The target is a DUF3617 family protein from Alphaproteobacteria, possibly a single domain of it: MFGQLRPGTWGIRERGEDRARRVCLRSERDLVQLRHRGQSCRRIVIEDNASAATIQYSCGGSGYGRTSIRRESPDLVQLRTDGFDGGAPFSFEAEGRRVGDCR

The starting binder is a nanobody, numbered sequentially along its chain: EVQLVESGGGLVQTGGSLRLSCTASGSISRFSFMGWYRQVPGTQYELVAGILSFGVTYYEDSVKGRFTISRDNAKNTLYLQMNSLKPEDTGMYYCAGALRGTNALSWGQGTQVTVSS

Predicted starting complex, target first:
Amino acid sequence: MFGQLRPGTWGIRERGEDRARRVCLRSERDLVQLRHRGQSCRRIVIEDNASAATIQYSCGGSGYGRTSIRRESPDLVQLRTDGFDGGAPFSFEAEGRRVGDCR
Amino acid sequence: EVQLVESGGGLVQTGGSLRLSCTASGSISRFSFMGWYRQVPGTQYELVAGILSFGVTYYEDSVKGRFTISRDNAKNTLYLQMNSLKPEDTGMYYCAGALRGTNALSWGQGTQVTVSS
């Protein structure tokens, strides 16, 4: 699935929010670990095919998550992520859309 | 909206056990997260134990090895098995959950747990 996405800067907008967060898509981690950004976490691939992926990750005491991503086009994904950030649960859906090049 | 109703609280001696139940008015399979929070009077709510929709659990350090969270989707019920109870476990215990796609918790009314020395 991730090899089917165009590289570059992606806007990530959580459902119900007006503003998108920008992310340079360098690796699958940049879309998977939205609540654990910049952390080196152990990952397990639950599912990965041409149109969808589900990745579970563990950051030790900082928490863990599970992110499901569905590709609608090379420039557009729908994602859902659930987990714990420390002792705080999170659950949200977001749309990712490629908006340009990284720099 | 889904209603949550707790039961199983009560008075128990140190070292004893209780099992809390939380019954939902709708299907709990739709929750991305369910958990048990407790409040000691005059304090903030603390997450004691939680369970995600894919089965991963969380426990506060003070209850690890003594408490077990589980759920039964067929009965729409969340459980907290509380073993080796201590006086510091005394408090009001609340069931809470978040439906998939929301950031808001639905809360029960609470059940009192009192552990005597």

Every structure here is computed, and every verdict on binding comes from a prediction about the interface, not from a measurement.

The first candidate puts leucine in place of Gly101, in the binder's CDR3. The starting design has no reliably modelled position on the target, so the glycine has no contacts to report. The mutation is predicted to impair binding. The candidate's placement is just as uncertain, leaving no contacts to explain the result, though leucine does add bulk and restrict the backbone. The starting design remains the incumbent, the best design so far.

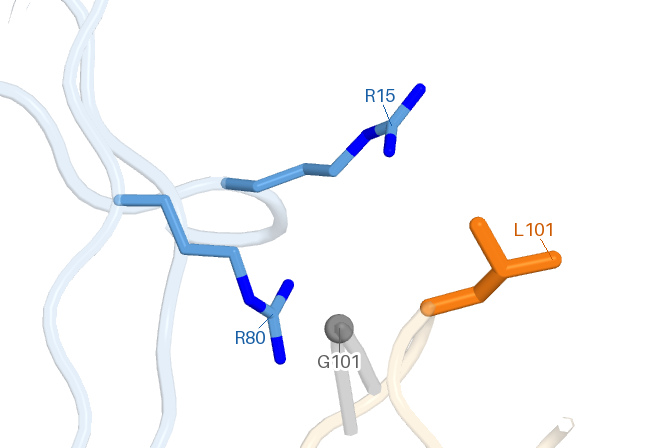
Leucine in place of Gly101 near the target's Arg15 and Arg80, with the old side chain in gray, the new one in orange and target residues in blue. Throughout, dashed lines are the polar contacts of just the one model drawn; the text counts only contacts that most of the models share.

Next comes isoleucine in place of Thr57, in CDR2, where the threonine's partners are likewise unknown. Predicted binding is essentially unchanged. Trading a hydroxyl for more hydrocarbon still leaves the nanobody without a dependable docking position, and threonine stays.

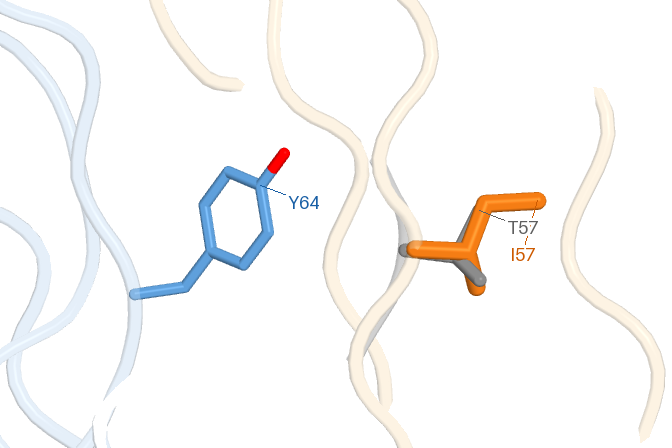
Isoleucine in place of Thr57, with the target's Tyr64.

Back in CDR3, a candidate tries leucine in place of Ala98, another residue with no assignable contacts. This one is predicted to improve binding. The complex now settles into a credible arrangement, with Leu98 lying against the target's Pro89, Phe90 and Ser91. The longer side chain probably reaches a largely nonpolar stretch of strand that alanine covers poorly. This candidate becomes the incumbent.

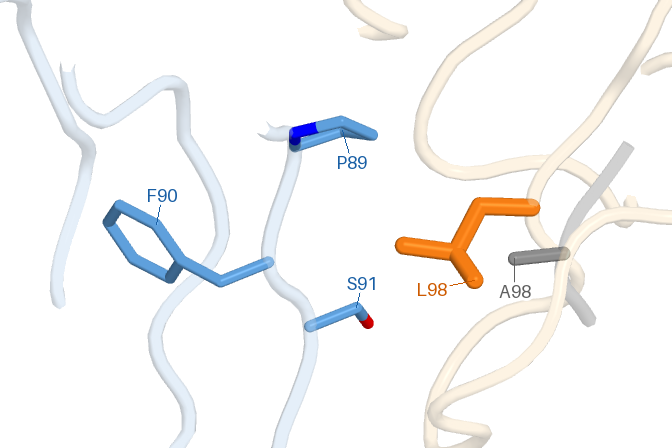
Leucine in place of Ala98, with the target's Pro89, Phe90 and Ser91.

In CDR1, the mutation is alanine in place of Ser32, which rests against the target's Asp82. It is predicted to improve binding, and Ala32 is carried forward alongside Leu98. Alanine touches the same aspartate, so the contacts do not explain the gain. Perhaps the space is tight, and serine's hydroxyl is partly buried without a good hydrogen bond in return.

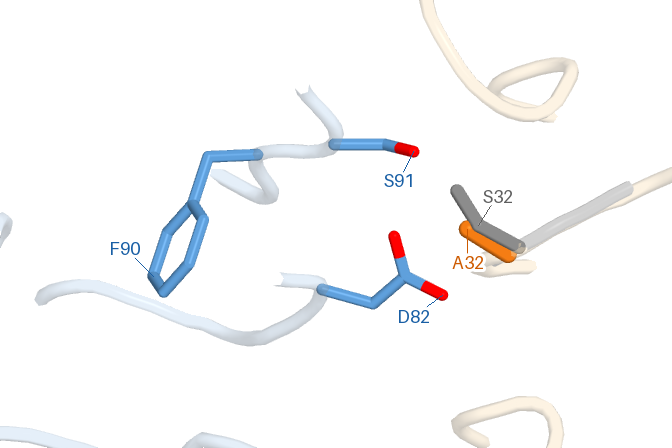
Alanine in place of Ser32, with the target's Asp82, Phe90 and Ser91.

The binder's Arg100, in CDR3, forms a salt bridge with that same Asp82. With histidine in place of Arg100, predicted binding holds about level. Histidine hydrogen-bonds to the aspartate, while the binder's Leu52 loses touch with the target's Phe84. A polar partner for Asp82 seems to be enough, even without a full positive charge. The incumbent keeps its arginine.

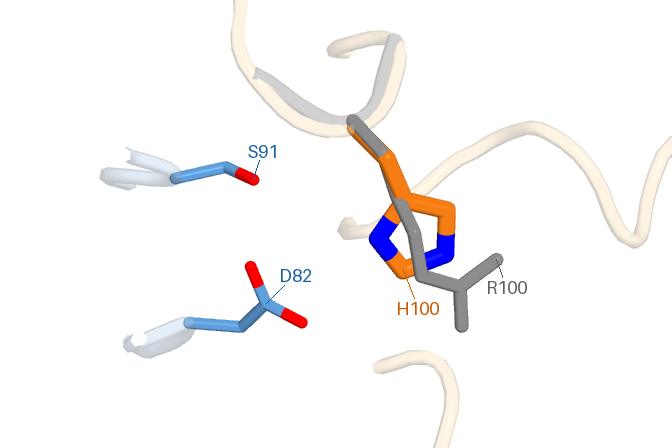
Histidine in place of Arg100, with the target's Asp82 and Ser91.

Another candidate has leucine in place of Phe54, a CDR2 residue whose ring lies across the target's Gln56, Gly65, Arg66 and Asp82. The mutation is predicted to impair binding severely, and the nanobody can no longer be placed with confidence. Glycine has no side chain, so Gly65 probably leaves a flat patch of strand that a broad ring covers better than a branched chain can. Phe54 stays.

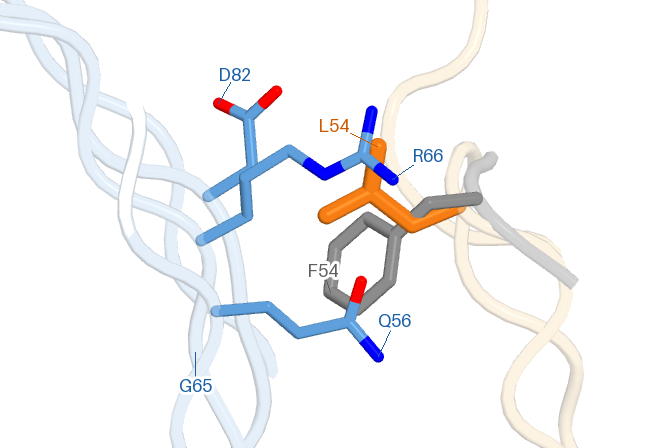
Leucine in place of Phe54, laid onto the incumbent's pose, with the target's Gln56, Gly65, Arg66 and Asp82.

The same exchange in CDR1 puts leucine in place of Phe33, which nestles against the target's Phe84 and Pro89. Here the prediction is a steep loss of binding, with no trustworthy docked position. Aromatic rings pack well against both phenylalanine and proline, and leucine probably lacks the reach and flat face to engage them together. The mutation is dropped.

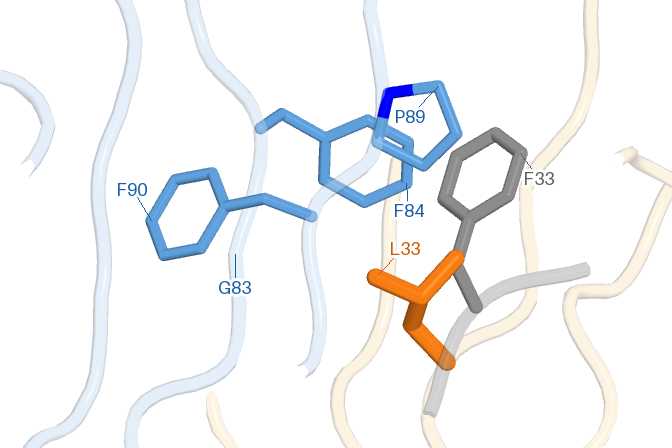
Leucine in place of Phe33, with the target's Gly83, Phe84, Pro89 and Phe90.

In CDR2, the binder's Leu52 sits against the target's Gly83 and Phe84. Threonine in place of Leu52 is predicted to impair binding sharply. The modelled placement again becomes unreliable. Threonine is both shorter and more polar, and either property could be costly on this nonpolar surface. The incumbent stands.

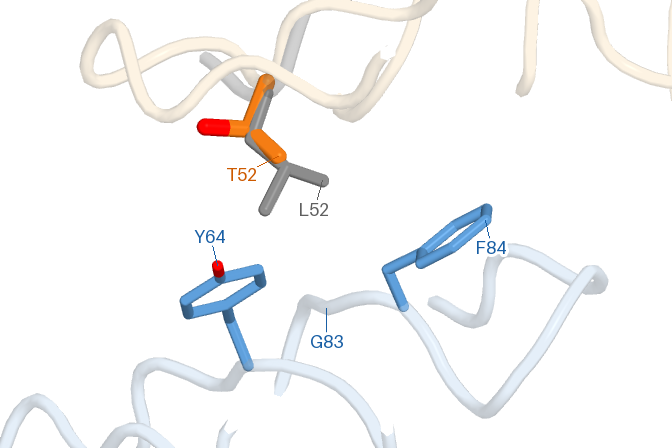
Threonine in place of Leu52, laid onto the incumbent's pose, with the target's Tyr64, Gly83 and Phe84.

Returning to CDR1, a candidate puts tyrosine in place of Ala32, which touches the target's Asp82. Predicted binding falls far below the incumbent's, and no convincing arrangement of the complex emerges. With alanine ahead of serine and well ahead of tyrosine, the simplest reading is that this position has little room. Alanine is retained.

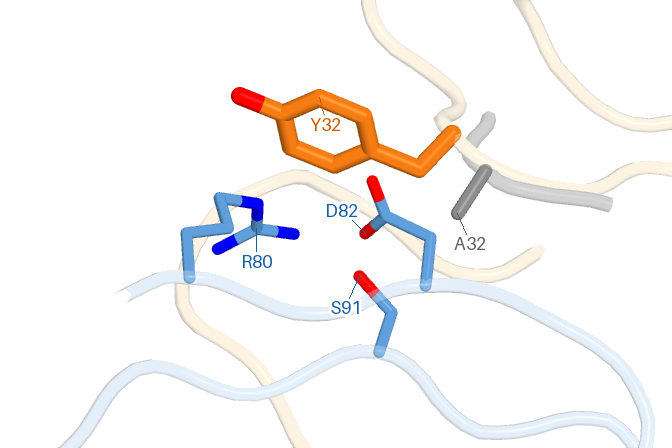
Tyrosine in place of Ala32, with the target's Arg80, Asp82 and Ser91.

Valine in place of Leu52 revisits the contact with the target's Gly83 and Phe84. This mutation is predicted to leave binding much as it is. Valine keeps Gly83 but lets go of Phe84, and the binder's Leu98 slips off the target's Ser91. The comparison with threonine is instructive, because the two have nearly the same shape and differ by a methyl versus a hydroxyl. Threonine's penalty therefore probably comes from polarity more than size. Leu52 remains.

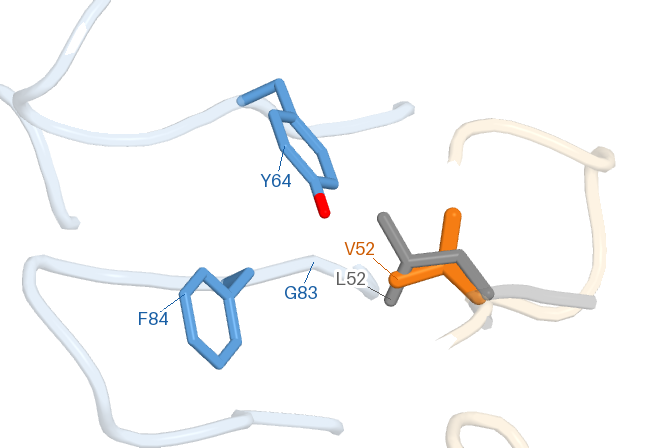
Valine in place of Leu52, with the target's Tyr64, Gly83 and Phe84.

The next mutation is histidine in place of Phe54, the ring spanning the target's Gln56, Gly65, Arg66 and Asp82. It is predicted to impair binding heavily. Histidine touches and hydrogen-bonds to Arg66 but gives up the rest of the patch. Elsewhere, the binder's Ala32 leaves Asp82 and its framework residue Leu47 meets the target's Gly87, suggesting a shifted fit. Leucine offers hydrophobicity and histidine offers a ring, yet this site appears to need both in one side chain. The incumbent keeps phenylalanine.

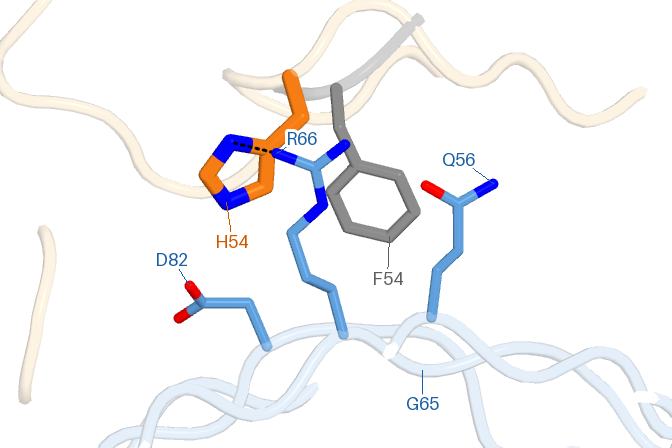
Histidine in place of Phe54, with the target's Gln56, Gly65, Arg66 and Asp82.

Leucine in place of Arg100 alters the residue that makes the salt bridge to the target's Asp82. The candidate is predicted to bind less well and is set aside. Leucine leans on the target's Arg80 instead and cannot hydrogen-bond to the aspartate. Since histidine is tolerated here, the likely cost is leaving Asp82 without this polar partner.

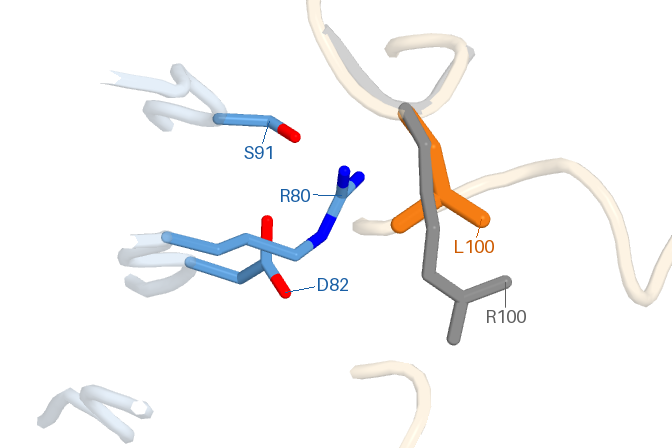
Leucine in place of Arg100, with the target's Arg80, Asp82 and Ser91.

Further along CDR2, a candidate carries isoleucine in place of Tyr58, which contacts the target's Phe84. The mutation is predicted to improve binding greatly. Ile58 keeps Phe84 and adds the target's Tyr64, which the binder's Leu52 now reaches too, although Leu98 loses Ser91. A compact, branched side chain probably fits between the target's aromatic rings better than tyrosine does, letting CDR2 settle closer. The new incumbent carries Ala32, Ile58 and Leu98.

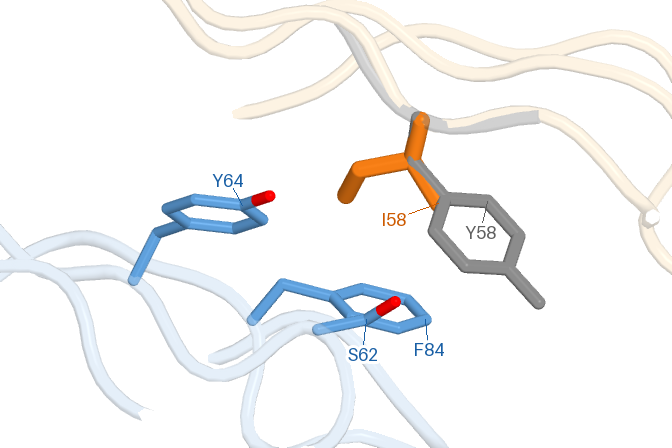
Isoleucine in place of Tyr58, with the target's Ser62, Tyr64 and Phe84.

On this background, alanine in place of Leu98 restores the original residue where leucine now touches the target's Pro89 and Phe90. The reversal is predicted to impair binding. Alanine holds only Pro89, and CDR3 finds other contacts: Thr102 makes a backbone-to-backbone hydrogen bond with the target's Ser91, while Asn103 rests on Phe90 and hydrogen-bonds to the Ser91 backbone. These apparently do not repay the lost leucine packing, so Leu98 stays.

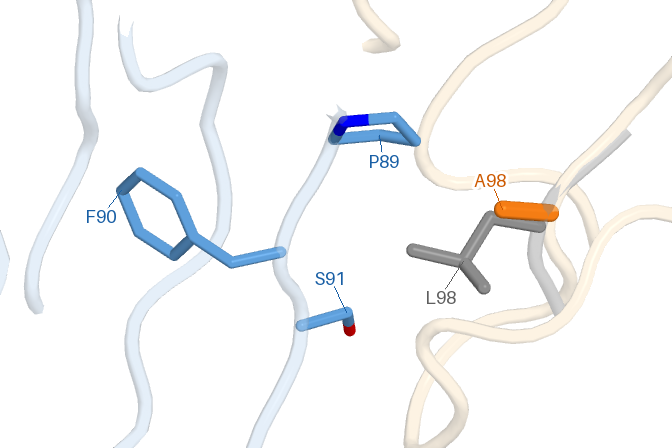
Alanine in place of Leu98, with the target's Pro89, Phe90 and Ser91.

Also in CDR3, serine in place of Asn103 changes a residue that has no persistent contact with the target in the incumbent. Predicted binding hardly moves. Serine makes no lasting contact either, as might be expected when one small polar residue replaces another outside the interface. The mutation is not kept.

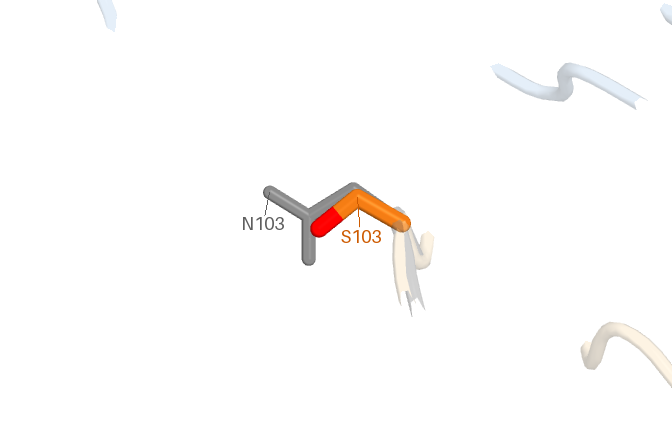
Serine in place of Asn103, with no target residue close enough to be drawn.

Another candidate puts lysine in place of Leu98, again over the target's Pro89 and Phe90. The prediction is weaker binding. Lysine touches both residues and Ser91 as well, but the binder's Phe33 parts from the target's Phe84, and Phe54 from Asp82. Its flexible chain and charged tip probably suit this mostly nonpolar patch less well. Together with alanine, it suggests that the position needs uncharged bulk, and leucine is retained.

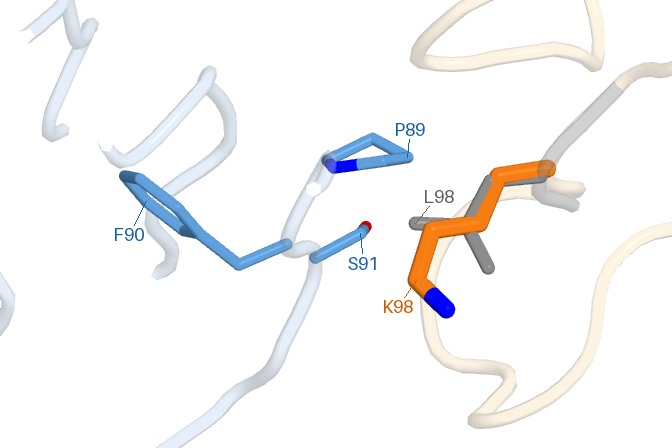
Lysine in place of Leu98, with the target's Pro89, Phe90 and Ser91.

In CDR2, alanine in place of Val56 trims a side chain that touches the target's Tyr64. No appreciable change in binding is predicted. Alanine still reaches Tyr64, and the binder's Phe54 now does too, while the Phe33 contact with Phe84 and the Phe54 contact with Asp82 disappear. Those same losses occur with lysine at position 98, so they may not by themselves account for that penalty. Val56 stays.

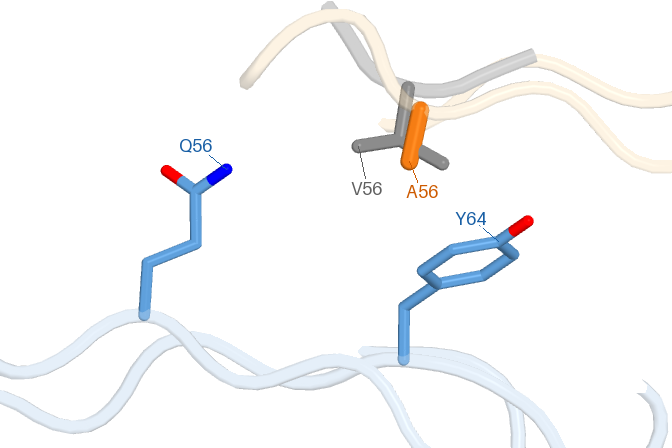
Alanine in place of Val56, with the target's Gln56 and Tyr64.

The best design overall has alanine in place of Ser32, isoleucine in place of Tyr58 and leucine in place of Ala98. It is predicted to bind far better than the starting nanobody, with a confidently modelled interface: EVQLVESGGGLVQTGGSLRLSCTASGSISRFAFMGWYRQVPGTQYELVAGILSFGVTIYEDSVKGRFTISRDNAKNTLYLQMNSLKPEDTGMYYCAGLLRGTNALSWGQGTQVTVSS

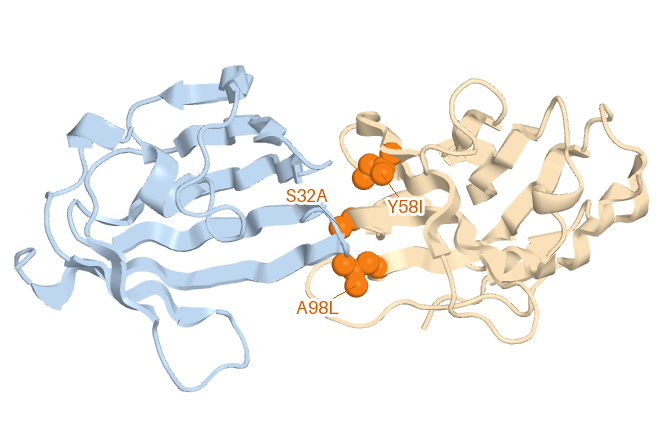
The whole final complex, with the target in pale blue, the binder in pale orange and the side chains that differ from the start as orange spheres.

The predictions favor a binder that covers the target's exposed strands with well-fitted nonpolar side chains. Phenylalanine is preferred at binder position 54, over the target's Gly65 and its neighbors, and at 33, against Phe84 and Pro89. Around the target's Tyr64 and Phe84, they favor isoleucine at 58 and a nonpolar residue at 52, supported by Val56 and framework Leu47. Leucine at 98 covers Pro89 and Phe90. The target's Asp82 is best served by a polar partner at 100, arginine or histidine, with a small alanine at 32. Gly101, whose backbone hydrogen-bonds to the target's Ser91, is worth keeping, though it was tested only in the starting design.

The predictions argue against leucine for either key phenylalanine, histidine at 54, a hydroxyl at 52, bulk at 32, a purely nonpolar residue at 100, and a small or positively charged one at 98. Positions 56, 57 and 103 appear more forgiving, at least for the modest substitutions tried.